The target is a bacterial cupin domain-containing protein, or possibly one domain of it. The site spans several strands and loops, including a glycine- and proline-rich stretch and a cluster of arginines.

Target sequence: METLVLITATADPTAPGSSAPTADEERPAGALGSWLPEPGTRTGRFEGASYGSAVSCFVVDALPGTGPGLHEHPYSETFVVQAGRARFEVDGLRIDGLPGDVVVVAPETPHRFTALGAAALQMVCIHAAARMETTWLDGS

Starting binder, a 76-residue helical minibinder: MSKKLTVESLREDFAELGEDSEDKGYSMSESKKLVAKWLEEQRKKVEGEKDEELKPALLEALEEIKDNFEFMMGFQ

The two are predicted to dock like this:
């Protein structure tokens, strides 16, 4: 069992993540998408089950005007806003998240968000489970 | 006077469309239709752009907006 797992911010699955001693490697910030398997995608996805982690996350980089539809999870979700502005709708309540804010959504609570303003939304969405589980909800 | 198209103006226009859609409570289906129409309208404007260096950047910006919107709509 490995004591440490490094998942690099690059999209290259063959990049050295070796256990051999090496010089320091410079790494881009994960929020800008090297978790992604394809060039051109902006938001990264990490499911902890494959890596021995009890949590999963999205590292969001969303252009203003974008956001997911209404949904819920059987576990809590914690949002850490790092840049931009998010309008959350949580169980019908609308609130804005600004850089530095933390928003917690309880299990089985309908929610969504929209990136607002002029700057891209950069936000970490932490799922309290090793595998992501999402129920998409119909609008009426 | 005509408004100059820029990458920034395209992003600002799209951001405004998204905010208006959110304020009006549009469904996901309605939002997809509005975005598709907006993209078509902007593509026509960009095709009329005479600045040969600017046009590729505008087309790339539109494609990035489309891809990000579609990704976020399927975001889990």
């Amino acid at each position: 069992m490995e004591t440490l797992v490094l998942i690099t911010a690059t999209a290259d699955p063959t990049a050295p993540g070796s256990s051999a001693p090496t010089a320091d490697e410079e790494r881009p910030a994960g929020a800008l998408g090297s978790w992604l398997p394809e060039p051109g995608t902006r938001t990264g996805r990490f499911e902890g089950a494959s890596y021995g982690s009890a949590v999963s996350c999205f590292v969001v980089d969303a252009l203003p005007g974008t956001g997911p539809g209404l949904h819920e999870h059987p576990y809590s979700e914690t949002f850490v806003v790092q840049a931009g502005r998010a309008r959350f709708e949580v169980d019908g309540l609308r609130i804005d998240g600004l850089p530095g804010d933390v928003v917690v959504v309880a299990p089985e609570t309908p929610h969504r968000f929209t990136a607002l303003g002029a700057a891209a939304l950069q936000m970490v969405c932490i799922h309290a489970a090793a595998r992501m589980e999402t129920t998409w909800l119909d609008g009426s | 006077m005509s408004k100059k198209l820029t990458v920034e103006s395209l992003r600002e226009d799209f951001a405004e469309l998204g905010e208006d859609s959110e304020d009006k409570g549009y469904s996901m289906s309605e939002s997809k239709k509005l975005v598709a129409k907006w993209l078509e309208e902007q593509r026509k404007k960009v095709e009329g752009e005479k600045d040969e260096e600017l046009k590729p950047a505008l087309l790339e910006a539109l494609e990035e907006i489309k891809d990000n919107f579609e990704f976020m709509m399927g975001f889990q």

In the starting model, binder helices 1 and 3 meet the target's L63–G69 loop. Helix 1 also reaches target R87 and R94, while the binder's tail lies by target F58 and W136. All structures and outcomes here come from computation, with no experiment behind them.

## Candidate 1: E64Y

E64Y, in helix 3, is predicted to bind more weakly than the starting design. The glutamate forms a salt bridge with target R42 and rests against L63. The tyrosine variant cannot be placed reliably, so the lost charge pair is only a possible explanation.

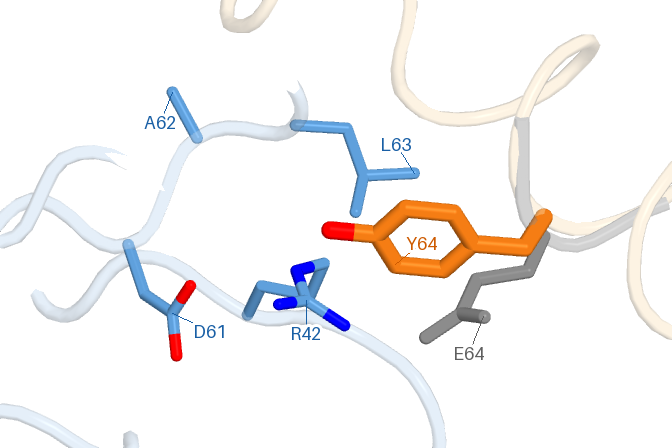
E64Y overlaid on the earlier pose near target R42 and L63, with the old side chain gray, the new one orange and target residues blue. Here and below, any dashes link polar atoms that lie close in one sampled model; a bond that most other predictions lack is treated as absent in the text.

## Candidate 2: S31Q

S31Q, in helix 2, is expected to give a stronger binder and becomes the current lead. Serine makes no consistent contact, whereas the longer glutamine just reaches target G65. Binder Q76 also gains packing on target F58 and H71, so the benefit may be partly indirect.

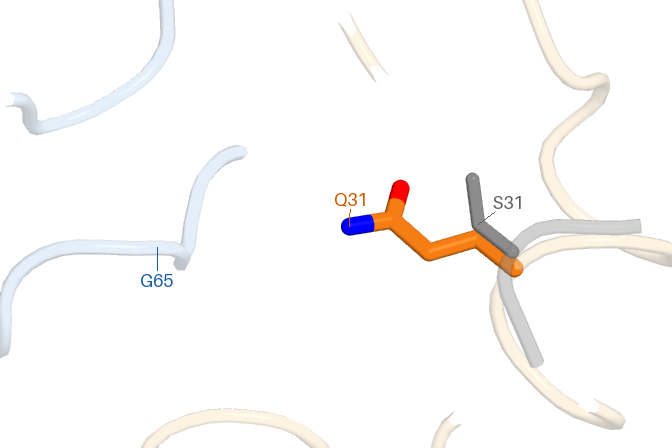
S31Q beside target G65.

## Candidate 3: D67N

D67N leaves predicted binding about the same and is not kept. Either helix 3 side chain sits against target G40, suggesting that the charge matters little. Binder N68 and F75 lose their packing on target R42 and T43, respectively, without evident cost.

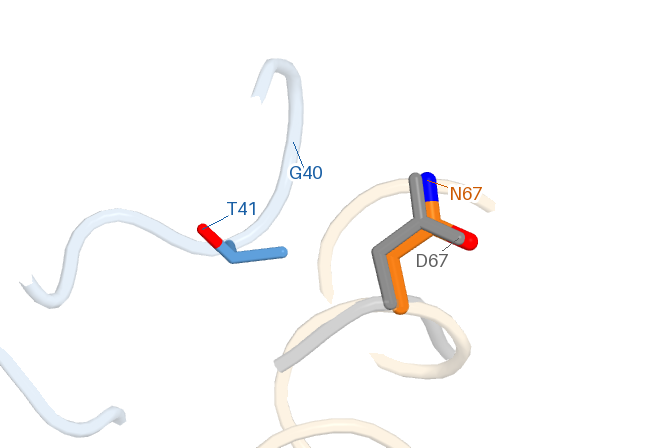
D67N with target G40 and T41.

## Candidate 4: F75A

F75A, in the tail, is predicted to strengthen binding and is carried forward. Phenylalanine touches target T43 and F58, while alanine keeps only F58. However, binder M72 gains contact with target V60, and binder D23 pairs with target R94. Removing the ring may let the binder settle more comfortably.

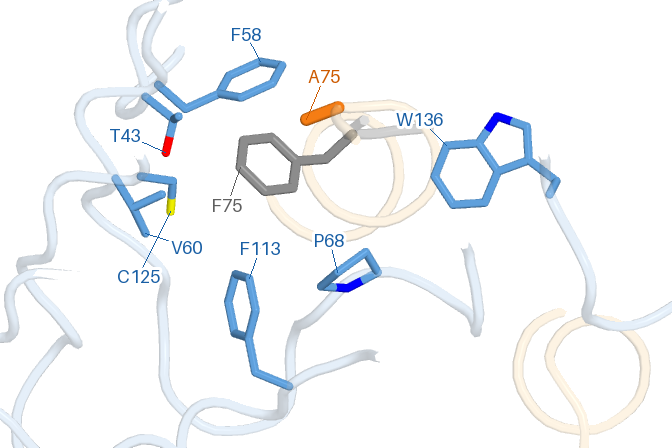
F75A among target residues including T43, F58 and V60.

## Candidate 5: I65K

I65K is expected to be a much weaker binder than the current lead. The helix 3 isoleucine only grazes target L63, and the lysine variant has no dependable pose. A charge may suit this hydrophobic spot poorly, or may disturb the binder's own packing.

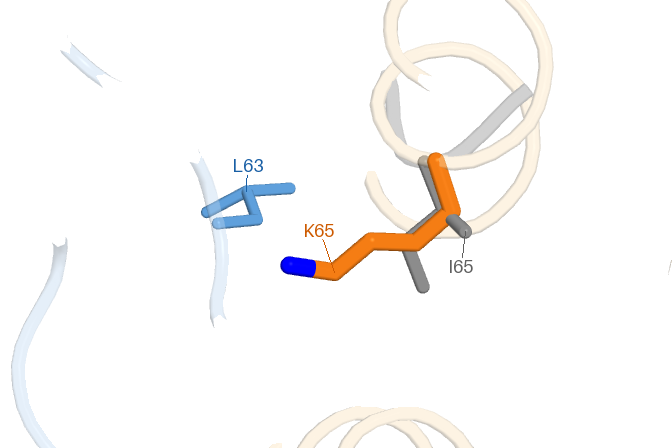
I65K overlaid on the earlier pose beside target L63.

## Candidate 6: Q76K

Q76K, at the C-terminus, is inferior by the score. Glutamine lies against target F58, P68, H71 and W136, and its backbone hydrogen-bonds to T134. Lysine retains only F58 and W136, and binder M72 loses target V60. A neutral amide seems to fit these ring-rich surroundings better than a positive charge.

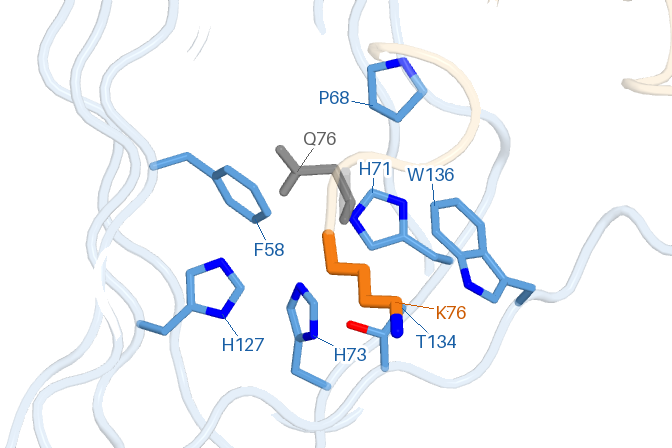
Q76K with target residues including F58, H71, T134 and W136.

## Candidate 7: G18A

G18A, in helix 1, is predicted to weaken binding. Glycine skims target G65 and T114, and alanine presses on G65. Meanwhile, binder E22 loses target R87 and R94, and binder M28 loses target G69. Even a methyl group may prop the helix away from the surface.

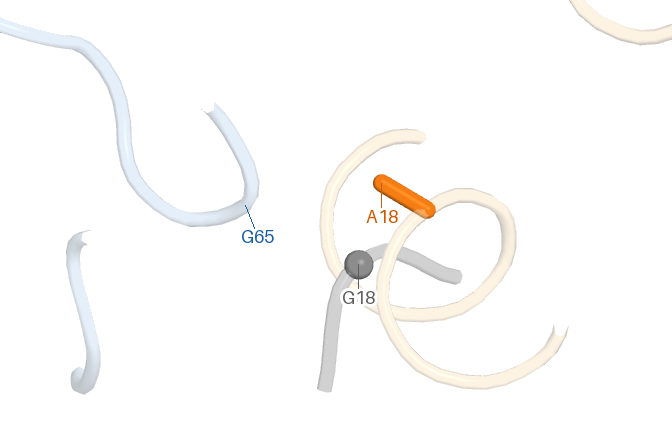
G18A next to target G65.

## Candidate 8: E22S

E22S, in helix 1, is predicted to bind much more tightly and takes over as the current lead. Glutamate packs against target R87 and forms a salt bridge with R94, but also sits near the like-charged E89. Serine instead hydrogen-bonds to R94 through its backbone, and binder M28 gains target P68, although binder N68 and M72 lose contact with target D61 and V60, respectively. Less repulsion and less bulk plausibly outweigh the lost salt bridge.

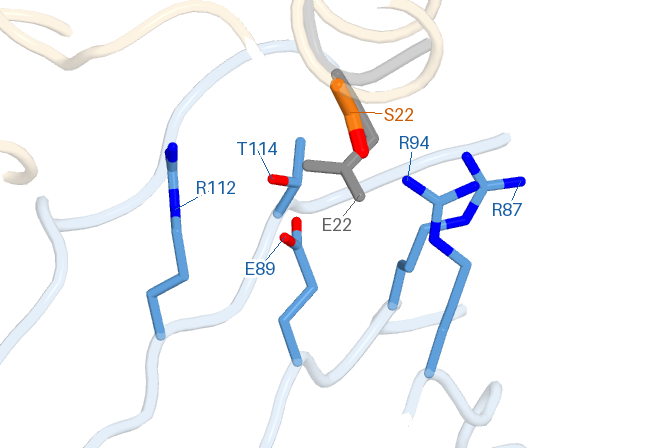
E22S with target R87, E89, R94, R112 and T114.

## Candidate 9: N68M

N68M, in helix 3, is far inferior by the score. Asparagine packs against target R42 and L63, and hydrogen-bonds to T66 and the L63 backbone. Methionine touches R42, A62, L63 and T66 but makes neither bond, probably leaving polar groups on the target loop without partners.

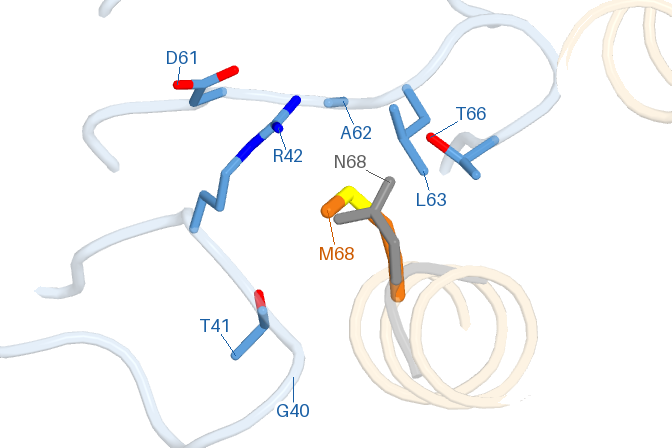
N68M with target residues including R42, A62, L63 and T66.

## Candidate 10: N68I

N68I is predicted to weaken binding sharply. Isoleucine rests on target T41, R42, L63 and T66, again without the asparagine's hydrogen bonds, and binder M28 slips off target P68. With both a flexible and a branched hydrophobe faring badly, this position appears to need polarity.

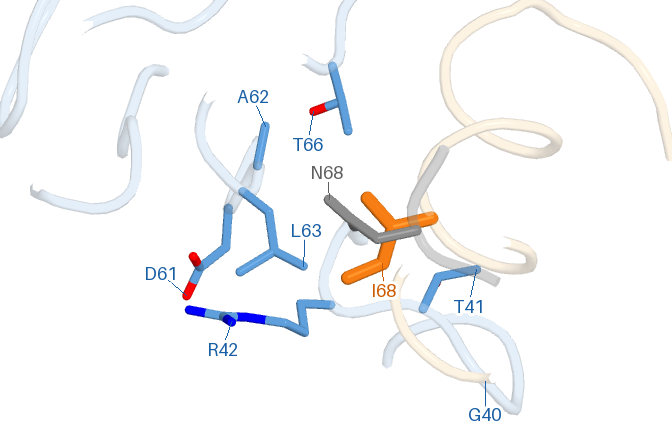
N68I with target residues including T41, R42, L63 and T66.

## Candidate 11: S22L

S22L is expected to be a far weaker binder. Leucine keeps the backbone bond to target R94 and adds packing on R87 and R112, while binder M28 shifts from target P68 to W136. Since leucine is uncharged too, removing the original acid is apparently not enough: small size or polarity also seems to matter among these arginines.

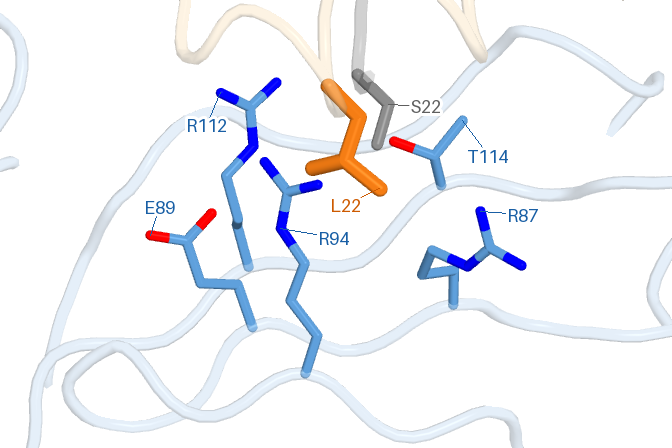
S22L with target R87, E89, R94, R112 and T114.

## Candidate 12: F69L and M73A

Together, F69L and M73A in helix 3 are predicted to bind more weakly. Leucine sits more firmly on target T66 than phenylalanine does. At binder position 73, methionine and alanine both merely brush target G67, P68, G69 and W136, while binder M72 regains target V60. These contacts do not explain the decline, and neither swap can be blamed individually.

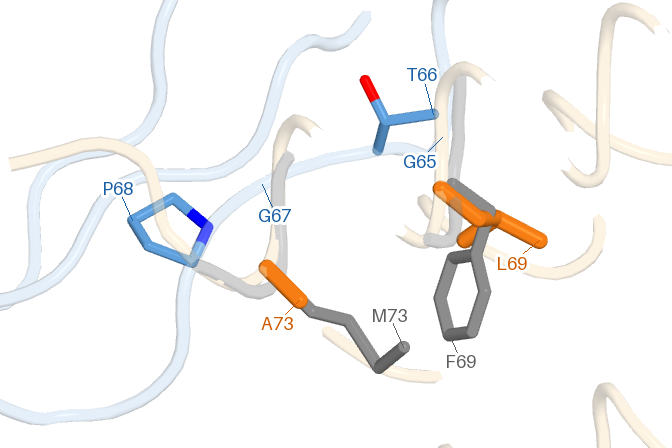
F69L and M73A along target G65, T66, G67 and P68.

## Candidate 13: D23A

D23A, in helix 1, is inferior by the score. Aspartate forms a salt bridge with target R87, whereas alanine makes only glancing contact with R94. An acid here probably helps by complementing the arginine cluster.

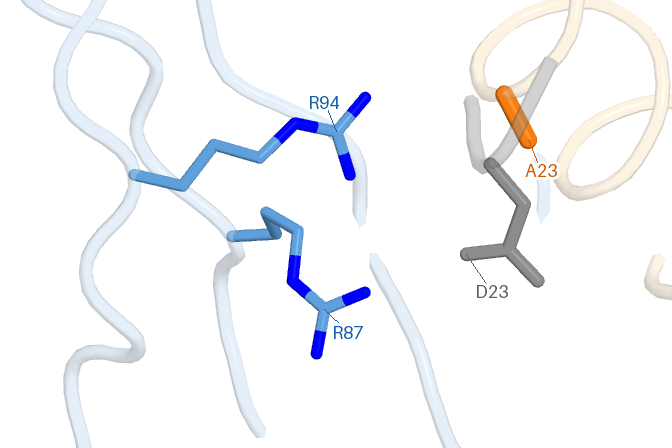
D23A with target R87 and R94.

## Candidate 14: Q76K

Q76K, now in a design carrying E22S, is predicted to bind much more weakly. Glutamine packs on target F58 and H71, with a backbone hydrogen bond to H71, but lysine holds no lasting contact. Binder S22 gains a hydrogen bond to target E89, while binder M28 loses target P68. The likeliest cost is the loss of the tail's anchor.

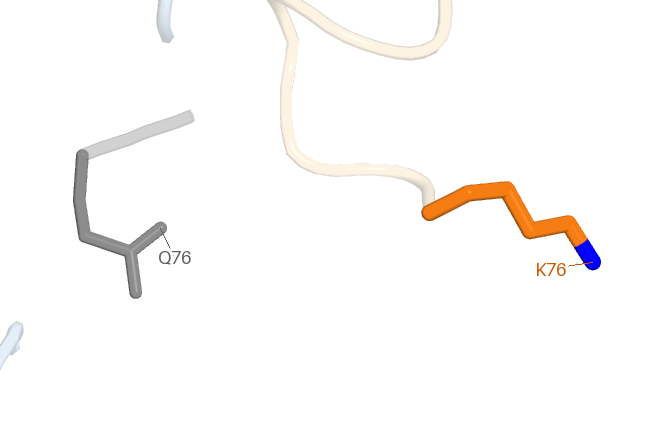
Q76K with the old binder overlaid on the new pose, where no target residue is near enough to draw.

## Candidate 15: F14Y

F14Y, in helix 1, is expected to weaken binding greatly. Phenylalanine lies on target G65 and T66. Tyrosine packs on P64 and G65 and hydrogen-bonds to T66, so the contacts alone offer no explanation. Perhaps fitting the hydroxyl against this loop costs more than its bond returns.

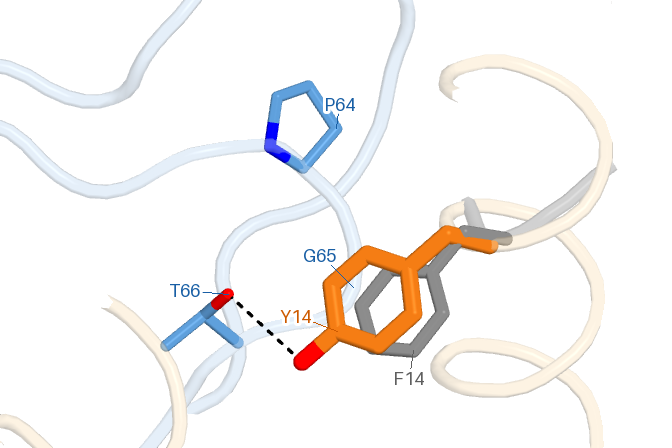
F14Y with target P64, G65 and T66.

## Candidate 16: E64Y

E64Y, now alongside S31Q, F75A and E22S, is predicted to bind more tightly and becomes the current lead. The salt bridge to target R42 and the packing on L63 give way to light contact with G40, R42 and L63, while binder I65 settles onto target L63. That neighboring gain may help. The contrast with candidate 1 suggests that this swap depends on the rest of the binder.

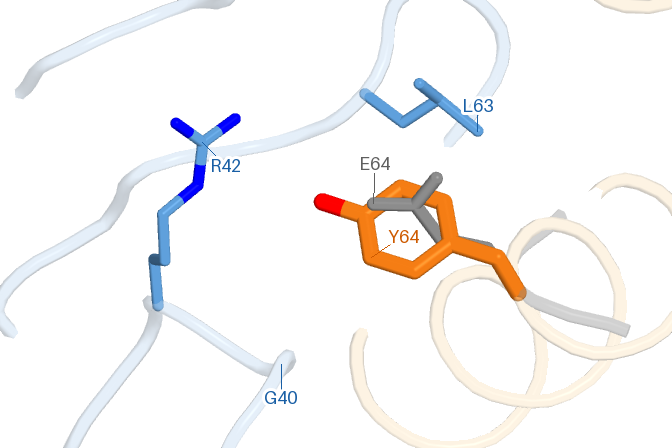
E64Y with target G40, R42 and L63.

## Candidate 17: N68D and M73A

The combination of N68D and M73A is superior by the score and is kept. In the preceding model, binder N68 only packs on target L63; aspartate adds hydrogen bonds to T41 and the L63 backbone. Binder A73 replaces methionine's faint contacts with a backbone-to-backbone hydrogen bond to target G69. Binder F14, S22 and Y64 also gain packing on target P64, T114 and L63, respectively. Either swap or both could be responsible, since neither is tested alone.

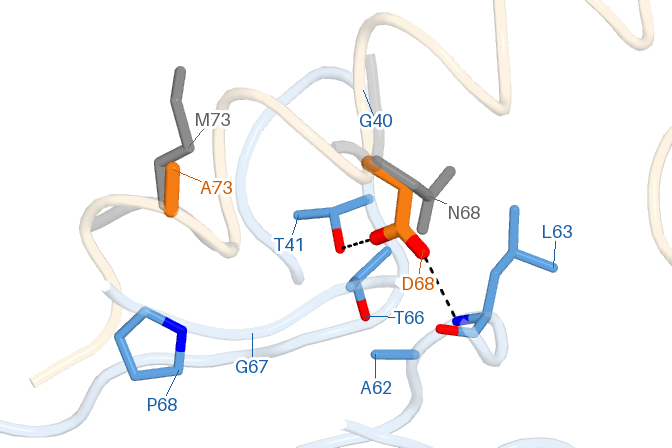
N68D and M73A with target residues including T41, L63, T66 and P68.

## The resulting design

The best design overall is candidate 17, carrying E22S, S31Q, E64Y, N68D, M73A and F75A. It is predicted to bind much more tightly than the starting design, with a confidently modelled interface.

Final sequence: MSKKLTVESLREDFAELGEDSSDKGYSMSEQKKLVAKWLEEQRKKVEGEKDEELKPALLEALEYIKDDFEFMAGAQ

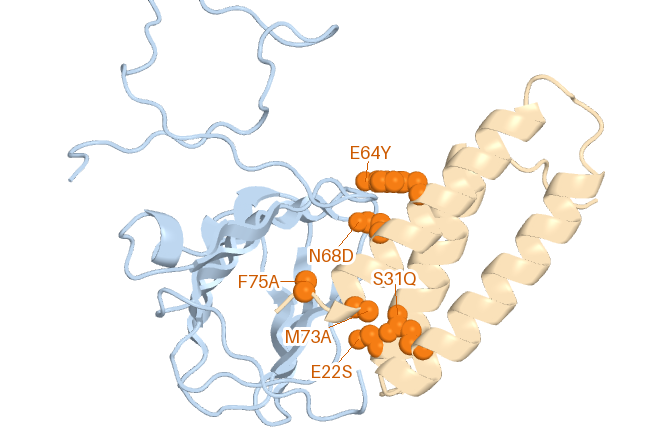
The final complex, with the target pale blue, the binder pale orange and side chains that differ from the start as orange spheres.

## What the target wants

Around the target's L63–G69 loop, the predictions favor a close fit from binder F14, G18 and I65, with Q31 reaching in to hydrogen-bond to the target's G65 backbone and R112. Binder position 68 appears to need a short hydrogen-bonding side chain: asparagine, or aspartate as tested with A73. Tyrosine at binder position 64 is favored only in the later background.

At the target's arginine cluster, the predictions favor a small polar serine at binder position 22 and an acid at 23 to pair with target R87. On the strands around target T43, F58 and V60, binder F71 and M72 supply packing, though neither is varied. Beside them, alanine is preferred to phenylalanine at binder position 75, and Q76 anchors the tail among the target's aromatic and histidine rings.

The binder changes to avoid, by these predictions, are lysine at 65 or 76, hydrophobes at 68, glutamate or leucine at 22, tyrosine at 14, added bulk at 18 and loss of the acid at 23.